Scientist: The target is an acetyltransferase (GNAT) domain-containing protein from Pseudomonadota: MNVRNNGFVPAAVLLRPAEVVDVDGMVQCVQMAYQHFVARIGQPPAPMLDDYARLIHERMVFVAMAASTVAGVLVLRETDEGFLLDNVAVHPTYQRQGIGKMLLDHAEQCALAAGHDSIFLYTNELMVENRYLYARIGYREYDRRTEQGLSRIYMRKHLVAV

The starting minibinder is: LSLSELLRVSDELFNEIAQEQTDNVAEYLADEDPEIGEKYKKFFEEQKEKYPGDAGGFLEMMEETLSENLGIDHVDAMGDFPVT

Structure prediction before any mutation:
């Protein structure tokens, strides 16, 4: 019996900047990753509605590729409030294989490279699993806001530069 | 705030989260060994009664159990989550 290679970036997974040819795969990855939240929240979360062809040109967008399949999507953006983890999604087929950790580590590296000493996110208050995950890896809630009819929890992680 | 203070929820939402995470872990383990998958599914289903409304405590227990017994990272066990 072989234990899966968890906690490591799989040898066949490549993290790279997204390209226009990736758009359909990115949309599918995000749709699959978010679909179970639709019933809980009562509407599609904002990432399910985004125009990924446009985001590639406007934001820092990355894909984790398993061969020709988009296994993960990462969207980052500098804002007036800091360096934003705008979206992270892992295709359900590829979850629990360390891809999420790889994307989150890369987001922190990008924030440090851009001269930030912290990274922040917001998430729907009903995405409780996400709040646990982010709290566990060092994010701390600092604000709650109702925006565009959505109840959001704002969390921030302070980063240690070398 | 502690993880349990951040993650206390209604019983209905707790049951949704706990069962979904249990099923995810069981499926992950069963891919290599169906008997191990079923064993941990039953174990985590039984543990739900010890954590009423306490999603944070349940998820922490699950992570600790998988890490100590099987060497599995909590991100691997809980899935990789979207932000918004």
């Amino acid at each position: 019996m072989n234990v899966r290679n968890n906690g490591f970036v799989p040898a066949a997974v490549l993290l790279r900047p997204a390209e226009v040819v990736d758009v359909d795969g990115m949309v599918q990855c995000v749709q699959m990753a978010y679909q179970h939240f639709v019933a809980r929240i009562g509407q599609p979360p904002a990432p399910m509605l985004d125009d990924y062809a446009r985001l590639i040109h406007e934001r820092m967008v990355f894909v984790a590729m398993a061969a020709s399949t988009v296994a993960g999507v990462l969207v980052l953006r500098e804002t007036d409030e800091g360096f934003l983890l705008d979206n992270v999604a892992v295709h359900p087929t590829y979850q629990r294989q360390g891809i999420g950790k790889m994307l989150l580590d890369h987001a922190e590296q990008c924030a440090l490279a851009a001269g930030h000493d912290s990274i922040f996110l917001y998430t729907n208050e009903l995405m409780v699993e996400n709040r646990y995950l982010y709290a566990r890896i060092g994010y701390r809630e600092y604000d709650r806001r109702t925006e565009q009819g959505l109840s959001r929890i704002y969390m921030r992680k302070h980063l240690v530069a070398v | 705030l502690s993880l349990s203070e951040l993650l206390r929820v209604s019983d209905e939402l707790f049951n949704e989260i706990a069962q979904e995470q249990t099923d995810n872990v069981a499926e992950y383990l069963a891919d290599e060994d169906p008997e191990i998958g079923e064993k941990y599914k039953k174990f985590f289903e039984e543990q739900k009664e010890k954590y009423p409304g306490d999603a944070g405590g349940f998820l922490e227990m699950m992570e600790e159990t998988l890490s100590e017994n099987l060497g599995i990272d909590h991100v691997d066990a809980m899935g990789d989550f979207p932000v918004t």

Colleague: The structures and binding effects are all computed, not measured, and may be mistaken.

Scientist: Does the binder's G79E variant show enhanced affinity over the starting design?

Colleague: No, predicted affinity is comparable. The glycine, in helix 5, only grazes target R96, while the glutamate rests against target K101. The charges are complementary, but no salt bridge appears between them. The starting design remains the running best.

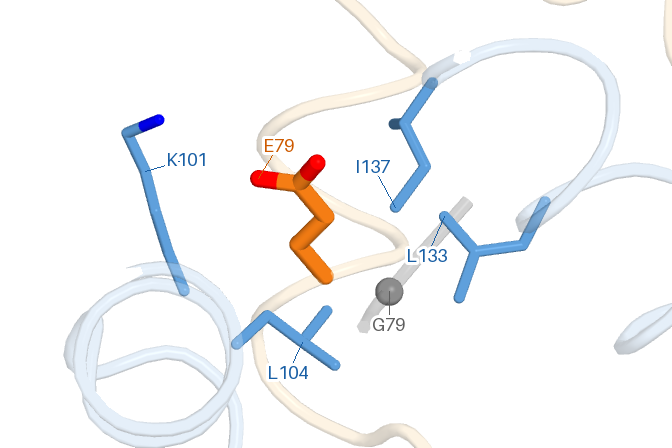
G79E, with the old binder overlaid on the new pose, shows the old residue in gray, the new in orange, and target K101, L104, L133 and I137 in blue. These views use one predicted model apiece and draw its polar contacts as dashes; the text follows the consensus of the predictions, so the two can differ.

Scientist: Tell me whether E63D affects how the binder binds the target.

Colleague: It seems to: predicted binding improves. Both acids, in helix 4, hydrogen-bond to target Y132 and form a salt bridge with target R136. The shorter aspartate may draw the helices closer, since binder L59 gains a backbone hydrogen bond to Y132. E63D is carried forward.

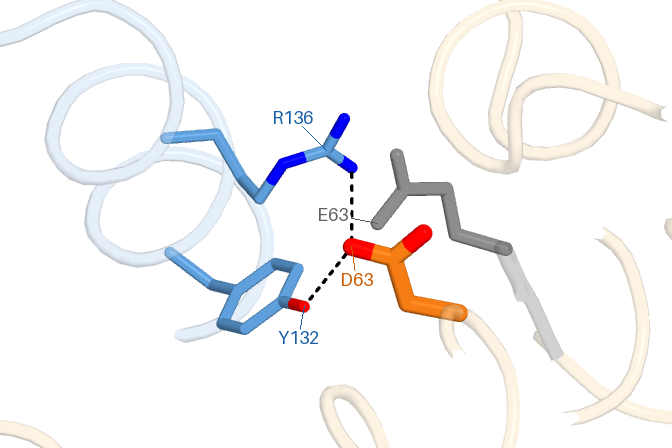
E63D is shown with target Y132 and R136.

Scientist: Give a verdict on V83I: tighter, looser, or same binding?

Colleague: Looser, by prediction. In the binder's tail, valine nestles against target A33, Y34 and F37, and its backbone hydrogen-bonds to target Y134. Isoleucine has only a backbone hydrogen bond to Y34, and neighboring binder P82 changes partners. One extra carbon apparently unsettles the tail, so valine stays.

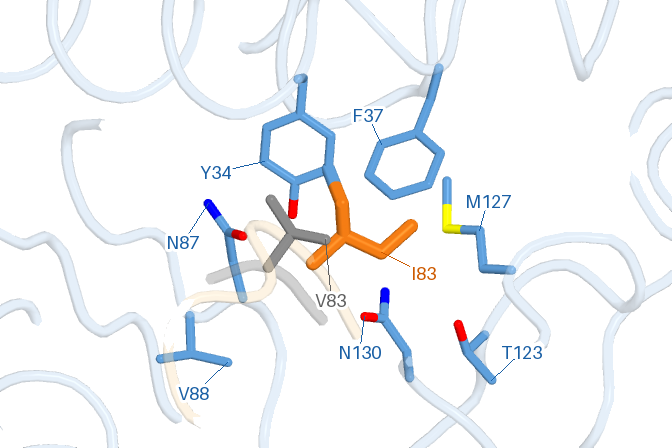
V83I is shown among target Y34, F37, N87 and N130.

Scientist: Does V9L enhance affinity over the running best?

Colleague: No, predicted affinity is greatly diminished. Valine sits in the loop after helix 1, against target V128. Leucine might be too long there, but the variant cannot be placed reliably on the target, so that is a guess. It is dropped.

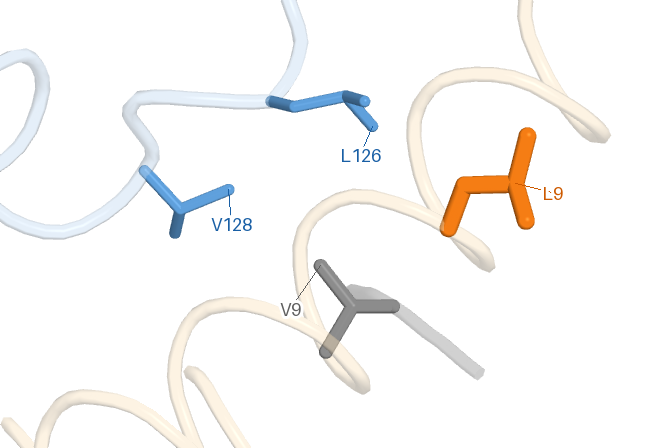
V9L is overlaid on the earlier design's pose beside target L126 and V128.

Scientist: Does L13R+L59Y+F81I affect binding?

Colleague: It seems to: modelled binding weakens sharply, and none is kept. In helix 2, L13R puts a positive charge beside target R40, and binder E16 loses its salt bridge to that arginine. L59Y, in helix 4, still touches target E129 and Y132 and adds V128, but loses its backbone hydrogen bond. In helix 5, F81 contacts target G100, L104, L133, Y134 and I137, whereas isoleucine reaches only L133. Repulsion and lost packing are both plausible causes, but this trial cannot separate them.

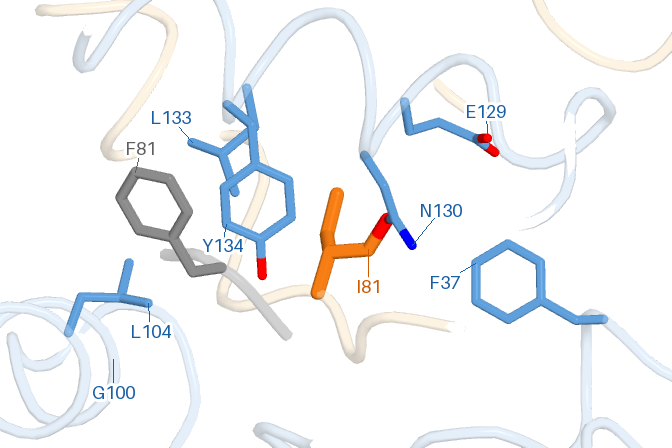
F81I is shown with target G100, L104, L133 and Y134.

Scientist: Is binding tighter, looser, or the same with E32K?

Colleague: The same, as modelled. This helix 2 glutamate only brushes target R4 and N5, and lysine finds no lasting partner, which probably explains why reversing the charge matters little. The running best is unchanged.

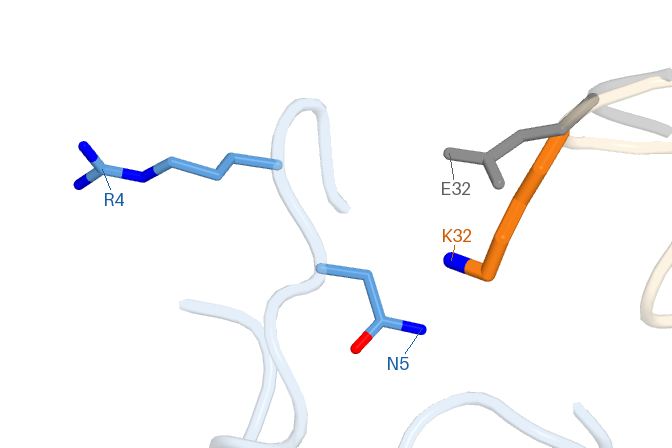
E32K is shown with target R4 and N5.

Scientist: Does G79E+F81Y+P82M show enhanced affinity over the running best?

Colleague: Yes, predicted affinity is enhanced. Binder positions 81 and 82 roughly trade roles. Proline lay by target V90 and Q95, but methionine occupies the largely hydrophobic patch of target L104, L133 and Y134 that F81 held. The new tyrosine turns to target Q95 and R96. Position 79 exchanges a backbone hydrogen bond with R96 for contact with target K101, and binder D31 gains a salt bridge to R96. G79E alone was neutral earlier, but no single mutation can take the credit here. All three are carried forward.

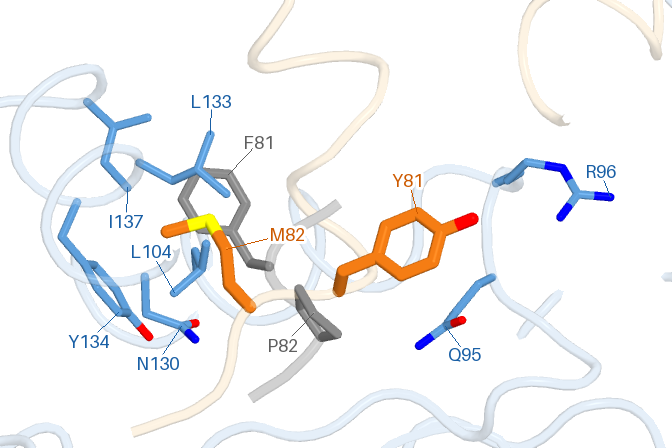
F81Y+P82M is shown with target Q95, R96, L104, L133 and Y134.

Scientist: Tell me whether E20Q changes binding.

Colleague: It doesn't appear to in the prediction. This helix 2 glutamate pairs with target R40 but also lies near the negative target E129. Glutamine makes no steady contact, so losing an attraction and a repulsion may cancel out. E20 stays.

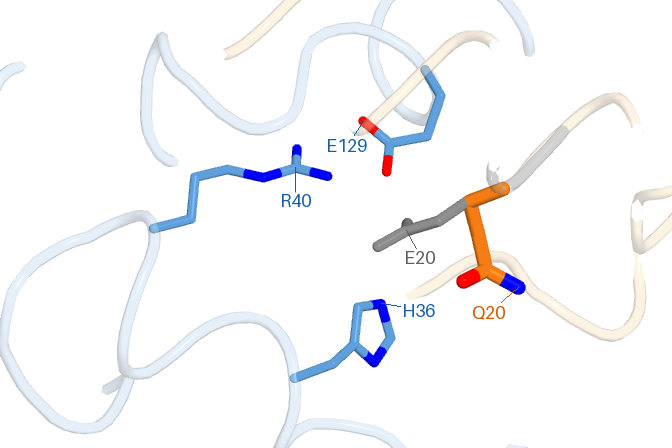
E20Q is shown with target H36, R40 and E129.

Scientist: What is the verdict on E32L+V75L+M82F?

Colleague: Looser predicted binding, so the set is dropped. Position 32 moves from target R4 and N5 to V3, and position 75, in helix 5, from target R136 and I137 to L133 and R136. Phenylalanine at 82 makes only glancing contacts, losing methionine's packing on target L104, L133 and Y134. A rigid ring may fit there less well than a flexible chain, though the other mutations could contribute.

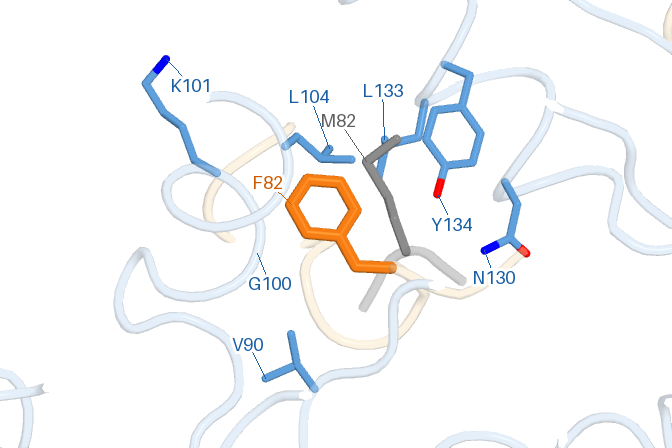
M82F is shown with target L104, N130, L133 and Y134.

Scientist: Is affinity enhanced with H74F?

Colleague: Yes, computed affinity is enhanced. The helix 5 histidine hardly reaches target Y132, while phenylalanine lies against both Y132 and L133. A nonpolar ring likely suits this aromatic and aliphatic surface better. Although some contacts elsewhere go, including binder V9 with target V128, H74F joins the running best.

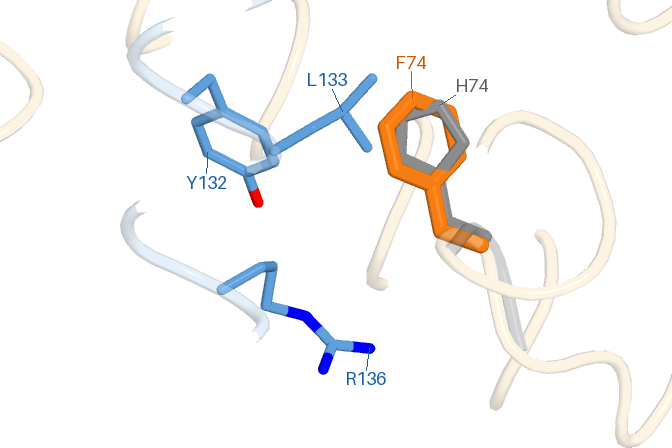
H74F is shown with target Y132, L133 and R136.

Scientist: Does D63V affect how the binder holds the target?

Colleague: It seems to: predicted binding weakens. Valine still touches target Y132 and R136, but cannot make aspartate's hydrogen bond or salt bridge. Binder D73 also loses its bridge to R136. Packing alone appears to be a poor substitute, so D63 stays.

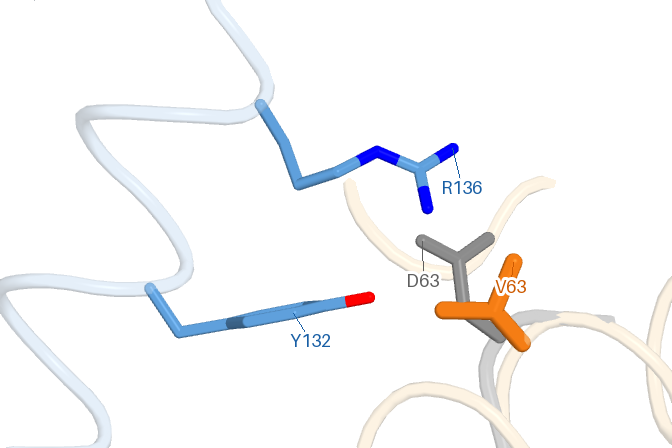
D63V is shown with target Y132 and R136.

Scientist: Give a verdict on L6E: tighter, looser, or the same?

Colleague: The same, by prediction. This helix 1 leucine skims target R131 and R144. Glutamate pairs with neither and lies near the like-charged target E141, at no evident cost, perhaps because the position is peripheral. It is not kept.

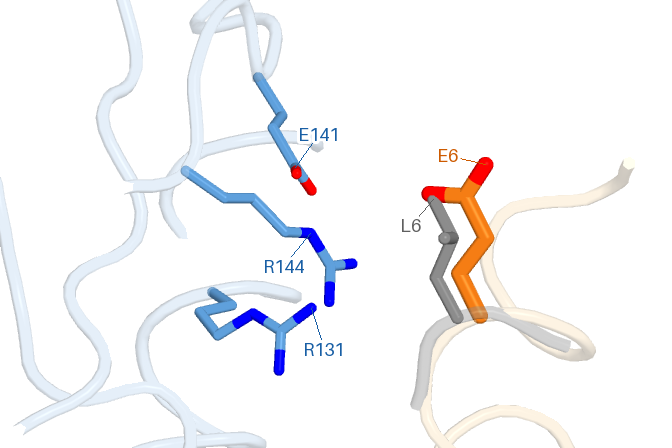
L6E is shown with target R131, E141 and R144.

Scientist: Does E60A show enhanced affinity over the running best?

Colleague: No, modelled affinity is comparable. Glutamate and alanine at this helix 4 position both make only marginal contact with target Y132, so there seems little to lose. The running best stands.

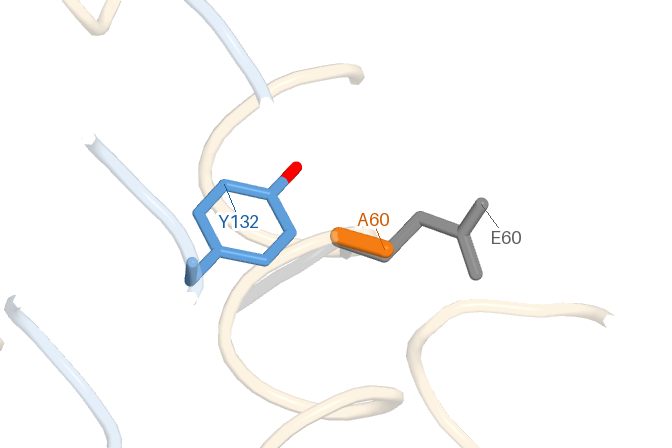
E60A is shown with target Y132.

Scientist: Tell me whether T84Y affects binding.

Colleague: It seems to: predicted binding weakens greatly. The binder's terminal threonine hydrogen-bonds with target Y34, D86 and T123 and tucks against target L85 and N87. Tyrosine instead lies on target I41, P45, A46, P47 and N124, and the binder shifts, losing the bridge from its D31 to target R96. The ring is probably too large for threonine's polar niche. T84 stays.

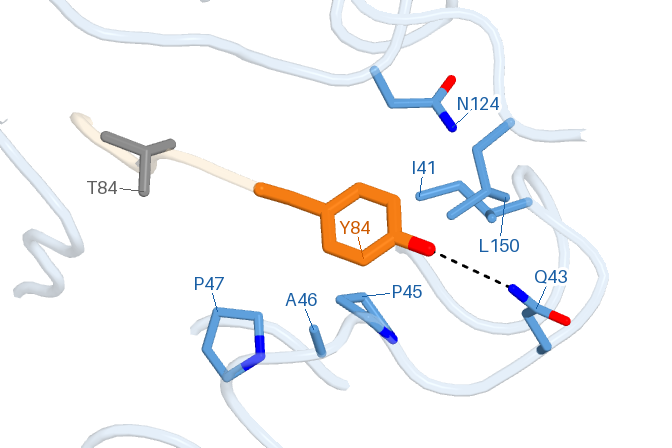
T84Y is shown with target I41, P45, A46, P47 and N124.

Scientist: And L3M+E20R+D63H: tighter, looser, or the same?

Colleague: Much looser, as computed, so none is kept. In helix 1, methionine retains leucine's contacts with target Y132 and A135. E20R gives up the salt bridge with target R40 for a hydrogen bond to target H36. D63H hydrogen-bonds to target R136, but loses its salt bridge and its bond to Y132. Binder E60 picks up both interactions without rescuing the variant. Removing two acids that face arginines may explain the loss, though no mutation is isolated.

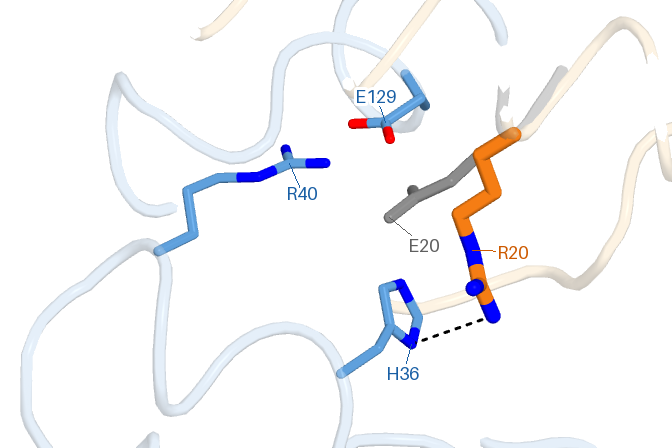
E20R is shown with target H36, R40 and E129.

Scientist: Which design is best overall?

Colleague: The one carrying E63D+H74F+G79E+F81Y+P82M, which has a confidently modelled interface and is predicted to bind far better than the start: LSLSELLRVSDELFNEIAQEQTDNVAEYLADEDPEIGEKYKKFFEEQKEKYPGDAGGFLEMMDETLSENLGIDFVDAMEDYMVT

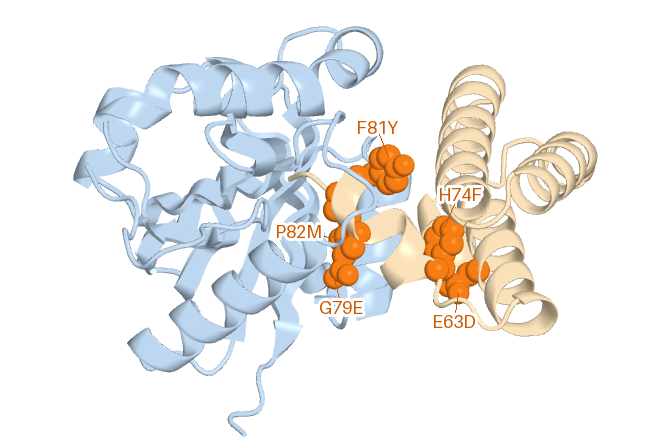
The final complex has the target in pale blue and the binder in pale orange, with side chains that differ from the start as orange spheres.

Scientist: What does this target want from a binder?

Colleague: The predictions favor a closely fitted tail: flexible, hydrophobic M82 on target L104, L133 and Y134, compact V83 on target Y34 and F37, and small, polar T84 in its hydrogen-bond network. Just before it, Y81 meets target Q95 and R96, and D80, never mutated here, hydrogen-bonds to the target backbone from R96 to G100.

They also favor a nonpolar ring at binder position 74, against target Y132 and L133, and a short acid at 63, linking target Y132 and R136. Other binder acids face target arginines: E16 and E20 at R40, E27 and D31 at R96, and D73 at R136.

The single mutations tried at binder positions 6, 20, 32 and 60 make little predicted difference. The predictions argue against enlarging V9, V83 or T84 and against removing the acid at 63. More tentatively, since the evidence comes from combined mutations, they disfavor a rigid ring at 82 and positive charges near target R40.